# Reshaping a minibinder against a DUF6881 domain

The binder covers a largely loop-built surface of a DUF6881 domain-containing protein from Undibacterium, where acidic side chains lie among aromatic and aliphatic ones. All structures and binding effects here are computed, and none is measured.

Target: MKSKFVDQKLVRNMRYFQVDWLQENDEYPITIFAEIDDEGWEIRKIEVFRDRHKGFAENFEDEGETMLGEKPWPEIEVIVSDDQFKARELSSAEFESEWLKRFENS

Starting binder, 78 residues: MSEARERLRAHFARVAALVEEHGVAAVPEEGLEPEERRIVRKLKRLAASGVDVDNMSLEEIQLHVLGNIGYIILLRSQ

Folding the sequences together gives this model.
């Protein structure tokens, strides 16, 4: 039996993070939700700002208010080594819930 | 590499050159492509908030505008 019902061509292992940034400058987000591929690249991202608005981005061909980074993330341990940042890893379901709400002010 | 990503990189490079030539506060906004104008306006707001934009490399400008927080940490920690 041929395995025509299984697409084995593209398997991507995504990780998902919430990073809270404890800072006072309104021009930077206070929370970032990110979908990160196995090479560290941002695939989807939501930025939450202190005034309740959100920016989001997906795919470099669909530019929104927020833009995807042009460099991979460092290891999460590097990010949280600065106590301005608090991070947790999310399940895919948790991230998708935030993604579905991206048009809502927080 | 997508066409959109290449175009965005070119916009950042042009903005960085203008910042180096004029200083961020004096960058003229007339005649810029819409995306370049948005980047320049963001940089001017960052500068007004106390961020030292005039001393940023192109890479630093990209990181601060694009919001890659891990590199912001590394750059600040020197």
């Amino acid at each position: 039996m041929k395995s025509k019902f299984v697409d084995q061509k593209l398997v991507r292992n995504m990780r998902y993070f919430q990073v809270d940034w404890l800072q006072e400058n309104d021009e930077y987000p206070i929370t970032i939700f990110a979908e990160i591929d196995d090479e560290g690249w941002e695939i989807r991202k939501i930025e939450v700002f202190r005034d309740r608005h959100k920016g989001f981005a997906e795919n470099f061909e669909d530019e929104g208010e927020t833009m995807l980074g042009e460099k991979p993330w460092p290891e999460i341990e590097v990010i949280v080594s600065d106590d301005q940042f608090k991070a947790r890893e999310l399940s895919s379901a948790e991230f998708e819930s935030e993604w579905l709400k991206r048009f809502e002010n927080s | 590499m997508s066409e959109a990503r290449e175009r965005l990189r070119a916009h950042f490079a042009r903005v960085a050159a203008l910042v180096e030539e004029h200083g961020v506060a004096a960058v003229p906004e007339e005649g810029l492509e819409p995306e370049e104008r948005r980047i320049v306006r963001k940089l001017k707001r960052l500068a007004a908030s106390g961020v030292d934009v005039d001393n940023m490399s192109l890479e630093e400008i990209q990181l601060h505008v694009l919001g890659n927080i891990g590199y912001i940490i590394l750059l600040r920690s020197q």

Each mutant is compared with the template, the best design so far. Mutations always belong to the binder, and each contact names the binder's residue first.

## Arg5→Trp and Leu46→Val

Problem: Is complex formation predicted to be favoured or disfavoured by Arg5→Trp with Leu46→Val?

Solution: Strongly disfavoured. In the template, Arg5 in helix 1 rests on target Phe60, and Leu46 in helix 2 on target Glu27 and Tyr28. The mutant cannot be placed reliably, so neither added bulk nor shortened reach can be singled out.

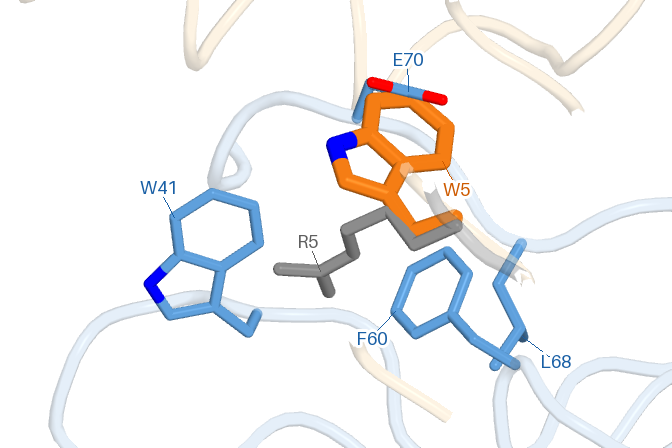
Arg5→Trp overlaid on the template's pose near target Trp41, Phe60 and Glu70, with the old side chain gray, the new orange and target residues blue. The close-ups each come from a single predicted structure, whose polar contacts are dashed; the text goes by what most predictions agree on, which may be fewer bonds.

## Asn68→Gln

Problem: Would Asn68→Gln strengthen the modelled grip?

Solution: Yes, and it becomes the template. Loop residue Asn68 only grazes target Lys71. Gln68 lies against Gly69 and hydrogen-bonds to the backbone of Glu70 and Lys71, probably because an extra methylene brings its amide within reach. Binder Arg9 and Gln62 also gain hydrogen bonds to target Glu70.

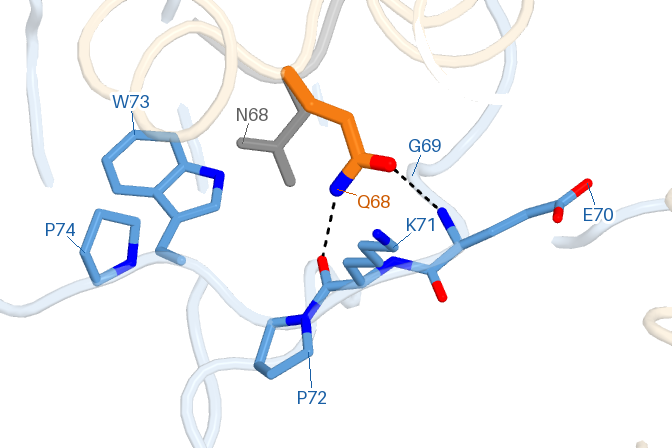
Asn68→Gln beside target Gly69, Glu70 and Lys71.

## Arg45→Tyr

Problem: Explain whether the Arg45→Tyr mutant gains or loses predicted affinity.

Solution: It loses a great deal, and no dependable pose emerges. Arg45 in helix 2 forms a salt bridge with target Glu27, which a neutral, rigid ring presumably cannot replace.

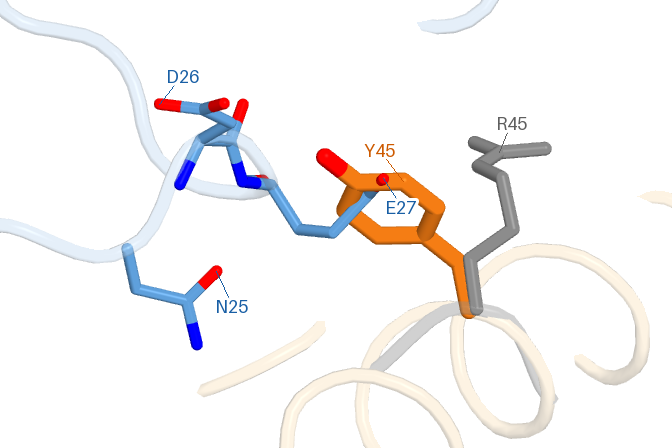
Arg45→Tyr overlaid on the template's pose near target Asn25, Asp26 and Glu27.

## Arg5→Phe, Leu8→Met and Arg9→Gly

Problem: Do Arg5→Phe, Leu8→Met and Arg9→Gly weaken or strengthen computed binding?

Solution: They weaken it. Phe5 keeps arginine's contacts with target Trp41 and Phe60, but Met8 loosens leucine's packing on Phe60 and Glu70. Gly9 gives up the salt bridge and hydrogen bond to Glu70, and may also destabilise helix 1.

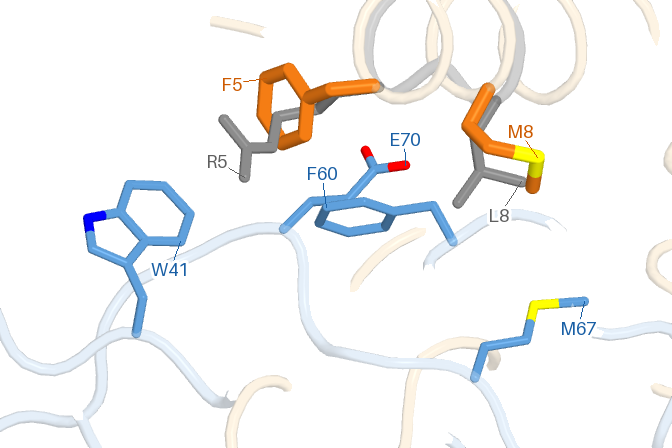
Arg5→Phe and Leu8→Met near target Trp41, Phe60, Met67 and Glu70.

## Arg5→Gln, Phe12→Tyr and Glu59→Asn

Problem: Do Arg5→Gln, Phe12→Tyr and Glu59→Asn favour or disfavour the predicted complex?

Solution: They disfavour it sharply, leaving its arrangement uncertain. Arg5 normally lies on target Trp41 and Phe60, Phe12 skims Glu70, and Glu59 in helix 3 pairs with Lys71. Removing these charges may matter, but the effects cannot be separated.

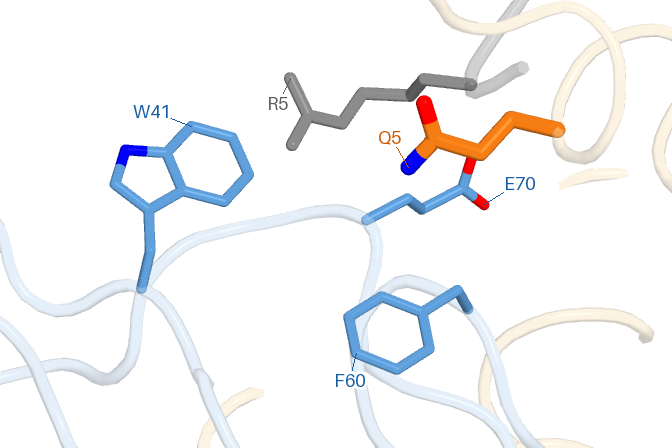
Arg5→Gln near target Trp41, Phe60 and Glu70.

## Lys42→Arg and Ser49→Arg

Problem: Would Lys42→Arg with Ser49→Arg tighten the predicted grip?

Solution: No, it weakens greatly, with no trustworthy pose. On helix 2, Lys42 hydrogen-bonds to the backbone of target Glu27, and Ser49 to Asn25. Arginine may be too large at either site, despite the acidic surroundings.

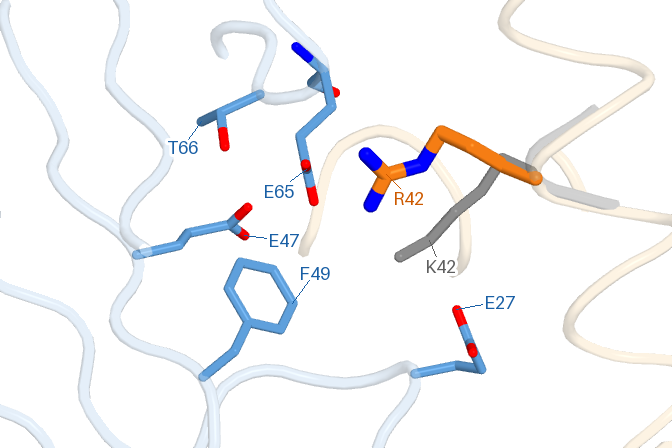
Lys42→Arg overlaid on the template's pose near target Glu27, Glu47 and Glu65.

## Leu46→Arg

Problem: Explain whether Leu46→Arg raises or lowers expected affinity.

Solution: It lowers it. Arg46 still touches target Tyr28 but trades leucine's packing on Glu27 for a backbone hydrogen bond. Binder Lys42 switches from target Glu27 to Glu65, suggesting that the new charge merely displaces a neighbour.

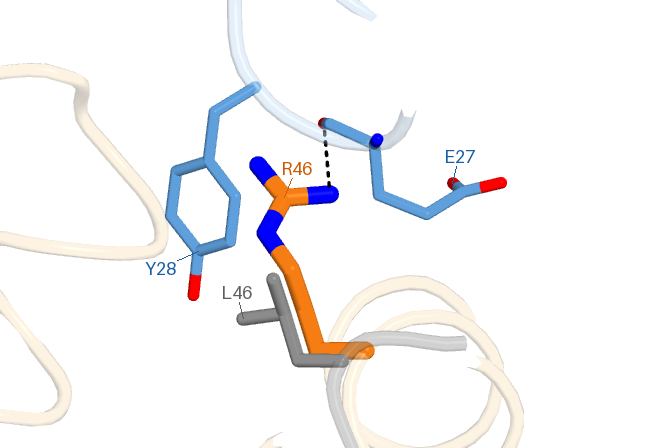
Leu46→Arg beside target Glu27 and Tyr28.

## Ile69→Leu and Ser77→Arg

Problem: Do Ile69→Leu and Ser77→Arg weaken or strengthen modelled binding?

Solution: They strengthen it, and both are kept. In helix 4, Leu69 retains the hydrophobic contacts with target Trp21, Ile32 and Phe85, though not Val19. Arg77 hydrogen-bonds to target Ser81, where serine had no steady partner. Either mutation could be responsible.

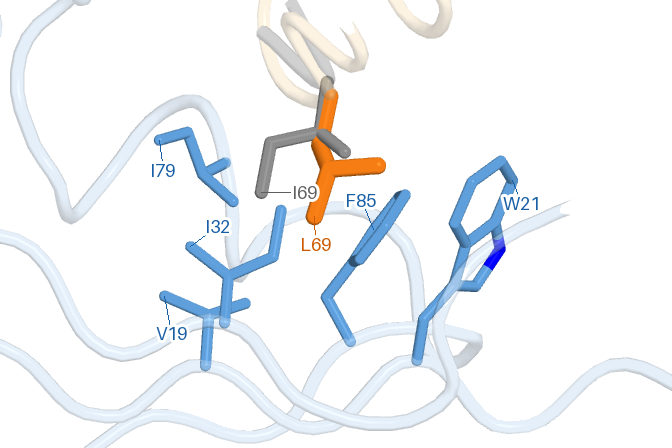
Ile69→Leu among target Val19, Trp21, Ile32 and Phe85.

## Lys44→Arg and Gly67→Ile

Problem: Is the computed complex favoured or disfavoured by Lys44→Arg with Gly67→Ile?

Solution: Heavily disfavoured, with no reliable placement. Lys44 in helix 2 has no lasting target contact, and loop residue Gly67 only brushes target Ile32 and Glu47. These contacts do not explain the loss.

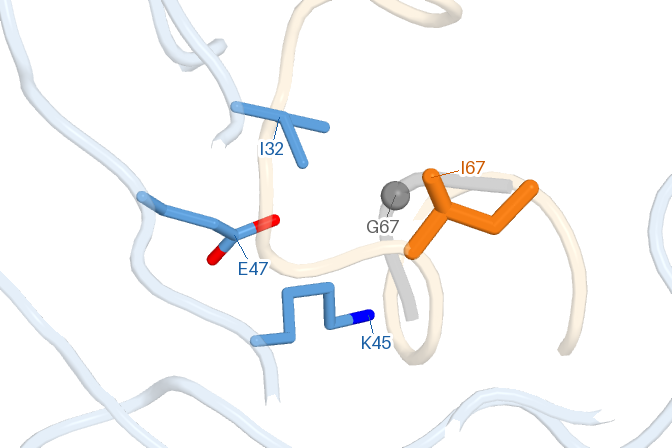
Gly67→Ile overlaid on the template's pose near target Ile32, Lys45 and Glu47.

## Arg45→Met and Leu74→Met

Problem: Would Arg45→Met with Leu74→Met strengthen the predicted hold?

Solution: No, it weakens. Met45 touches target Glu27 but loses arginine's salt bridges to Glu27 and Glu65. In helix 4, position 74 shifts from target Val78 to Pro74. The missing charge is a likely cause, consistent with Arg45→Tyr.

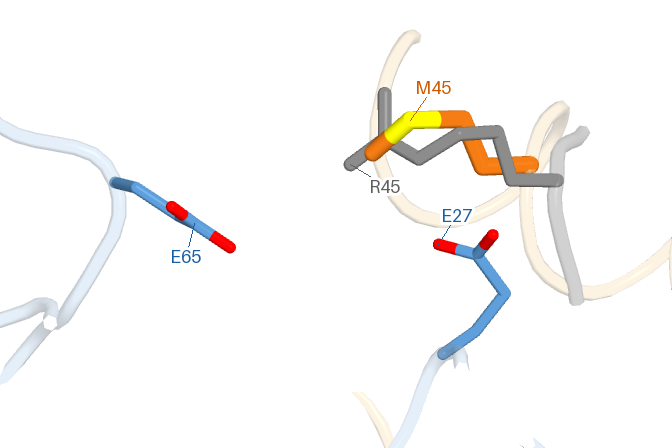
Arg45→Met near target Glu27 and Glu65.

## Glu59→Gln and Leu69→Ala

Problem: Explain whether the Glu59→Gln, Leu69→Ala mutant gains or loses computed affinity.

Solution: It loses affinity. Gln59 stays against target Lys71 without the salt bridge, while Ala69 withdraws from Ile32 and Phe85 and scarcely reaches Trp21. A methyl group probably leaves this hydrophobic patch underfilled.

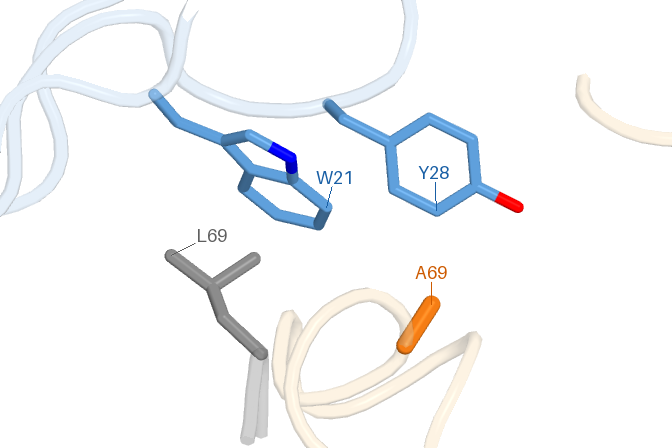
Leu69→Ala near target Trp21 and Tyr28, with the old binder overlaid on the new pose.

## Leu63→Phe

Problem: Does Leu63→Phe weaken or strengthen predicted binding?

Solution: It weakens it. Leu63 in helix 3 hardly touches target Lys71, whereas Phe63 reaches Trp21. However, binder Val51 leaves target Tyr28 and Glu59 loses its packing on Lys71, so the ring may disturb the surrounding fit.

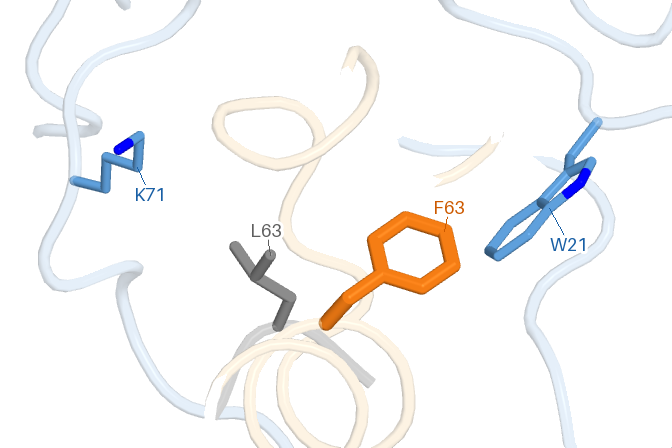
Leu63→Phe near target Trp21 and Lys71.

## Arg9→Leu, Phe12→Tyr and Val65→Met

Problem: Is modelled complex formation favoured or disfavoured by Arg9→Leu, Phe12→Tyr and Val65→Met?

Solution: Strongly disfavoured, and the pose is unresolved. Leucine cannot reproduce Arg9's salt bridge with target Glu70. Phe12 and helix 3's Val65 only skim target Met67, so enlarging them might instead upset the binder's own packing.

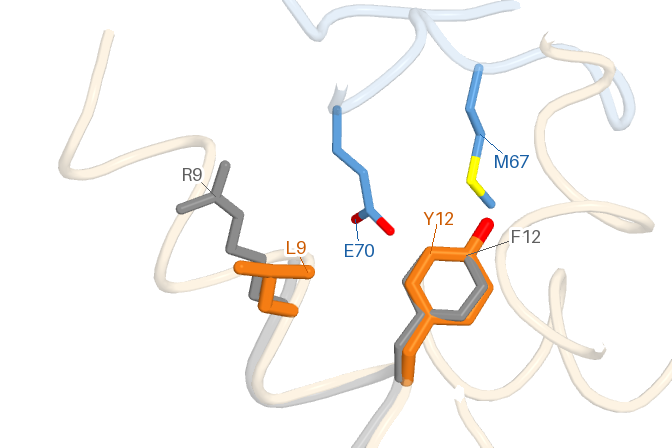
Arg9→Leu and Phe12→Tyr near target Met67 and Glu70.

## Lys44→Arg

Problem: Would Lys44→Arg alone strengthen the computed grip?

Solution: No, predicted binding stays roughly where it is, and the template stands. The charge is conserved, and neither side chain steadily contacts the target.

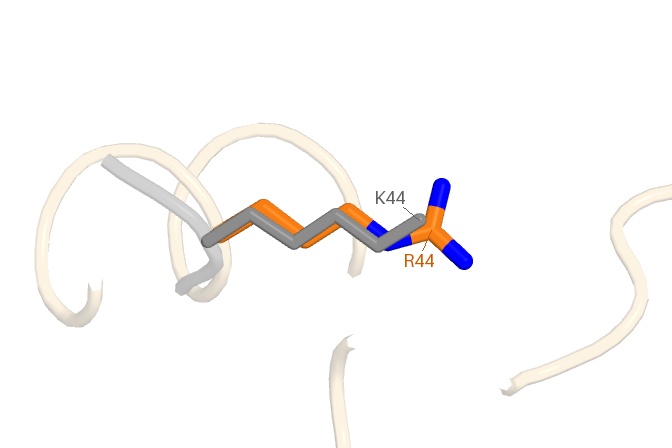
Lys44→Arg, with no target residue close enough to draw.

## Arg9→His

Problem: Explain whether the Arg9→His mutant gains or loses predicted affinity.

Solution: Neither; it is about level, and Arg9 stays. His9 replaces the salt bridge to target Glu70 with hydrogen bonds, while binder Arg38 gains contacts with target Asp62 and Glu63. The charge pair appears replaceable.

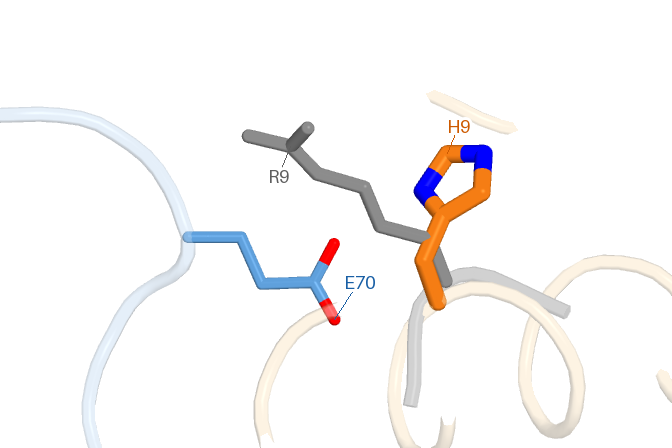
Arg9→His beside target Glu70.

## Ala4→Asp and Leu8→Phe

Problem: Do Ala4→Asp and Leu8→Phe weaken or strengthen expected binding?

Solution: They weaken it. Both helix 1 positions still touch target Phe60, and position 8 exchanges Glu70 for Met67. Asp4, however, brings a negative charge close to target Glu61, a plausible source of repulsion.

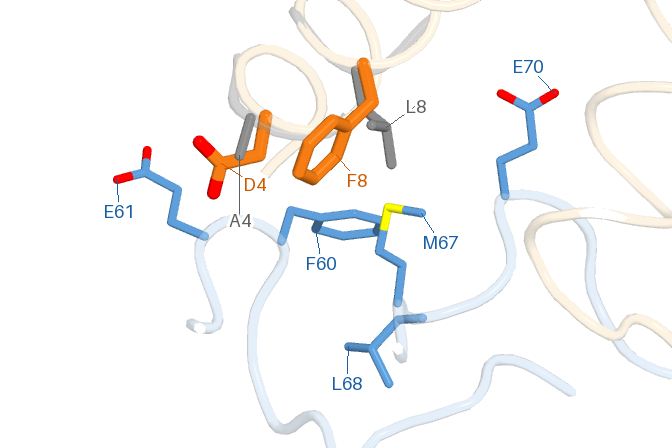
Ala4→Asp and Leu8→Phe near target Phe60, Glu61 and Met67.

## Ser49→Thr and Glu59→Gln

Problem: Do Ser49→Thr and Glu59→Gln favour or disfavour the predicted complex?

Solution: They disfavour it. Thr49 preserves the hydrogen bond to target Asn25 and adds packing, but Gln59 loses the salt bridge to Lys71. Binder Ala4 and Leu8 also slip off target Phe60. The lost charge may contribute.

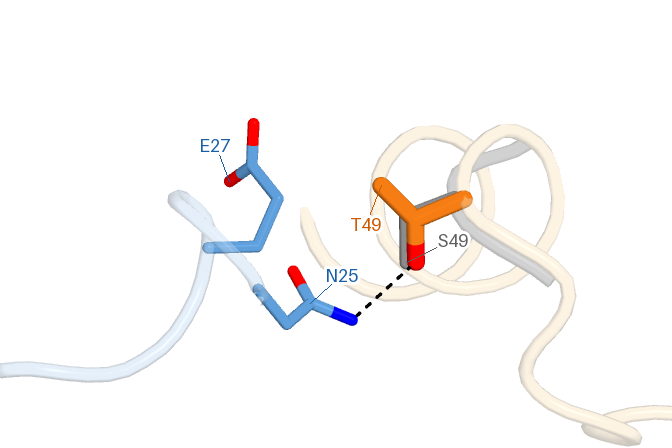
Ser49→Thr near target Asn25 and Glu27.

## Ala13→Glu, Glu35→Met and Gly67→Ile

Problem: Would Ala13→Glu, Glu35→Met and Gly67→Ile strengthen the modelled grip?

Solution: Yes, and all are carried forward. Position 13 remains without a target partner. Met35 in helix 2 meets target Glu61 and Met67, where glutamate made no steady contact, and Ile67 settles against Trp21, Tyr28 and Pro29. Added nonpolar contact and less charge near Glu61 may outweigh Arg9's lost salt bridge. Given its showing with Lys44→Arg, Ile67 seems to depend on context.

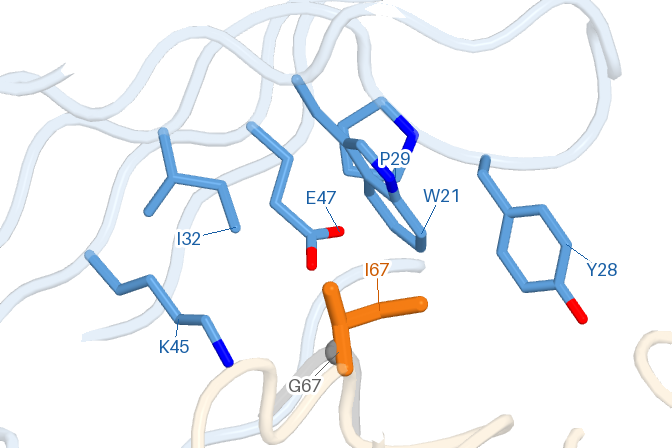
Gly67→Ile among target Trp21, Tyr28, Pro29 and Ile32.

## Tyr71→His and Ile73→Ala

Problem: Explain whether Tyr71→His with Ile73→Ala gains or loses predicted affinity.

Solution: It gains, and both are kept. His71 preserves tyrosine's packing on target Lys71 and Pro74 and its hydrogen bond to the Pro72 backbone. Ala73 meets Phe85, whereas isoleucine only grazed Asp82. Smaller side chains may seat helix 4 more closely, and binder Ile67 gains a backbone hydrogen bond to target Lys45.

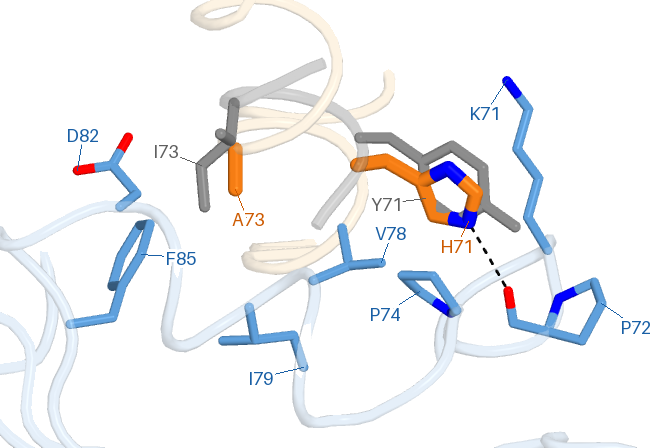
Tyr71→His and Ile73→Ala near target Lys71, Pro72, Pro74 and Phe85.

## The resulting design

The best design overall carries Ala13→Glu, Glu35→Met, Gly67→Ile, Asn68→Gln, Ile69→Leu, Tyr71→His, Ile73→Ala and Ser77→Arg. It is predicted to bind far better than the starting binder, with a confidently modelled interface.

Final binder: MSEARERLRAHFERVAALVEEHGVAAVPEEGLEPMERRIVRKLKRLAASGVDVDNMSLEEIQLHVLIQLGHIALLRRQ

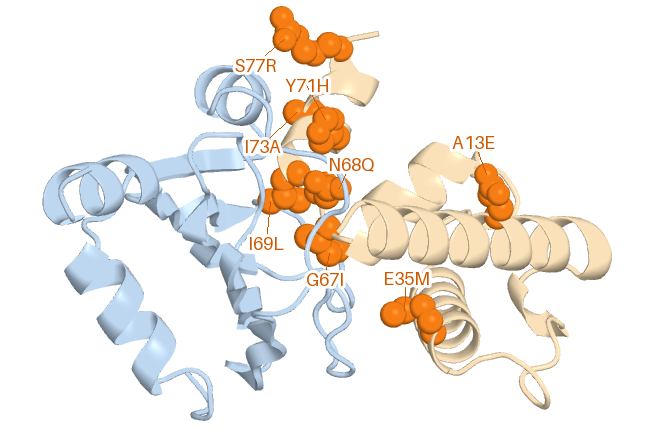
The final complex, with the target pale blue, the binder pale orange and side chains that differ from the start as orange spheres.

## What this target wants

The predictions favour a hydrophobic centre: binder Leu66 on target Met67, Ile67 (in a suitable context) by Tyr28, Pro29 and Ile32, and leucine or isoleucine at 69 against Trp21 and Phe85. Alongside, Gln68 and His71 supply hydrogen bonds to the target's backbone, and position 73 can be small.

Around this centre, they favour binder Arg45 opposite target Glu27, Glu59 opposite Lys71, Leu46 on Tyr28, and Ala4, Arg5 and Leu8 covering Phe60. Position 9 accepts arginine or histidine.

They argue against tyrosine at 45, arginine at 46 and phenylalanine at 63. Less certainly, since these come only in combination, they discourage an acid at 4, alanine at 69 and removing the charge at 59.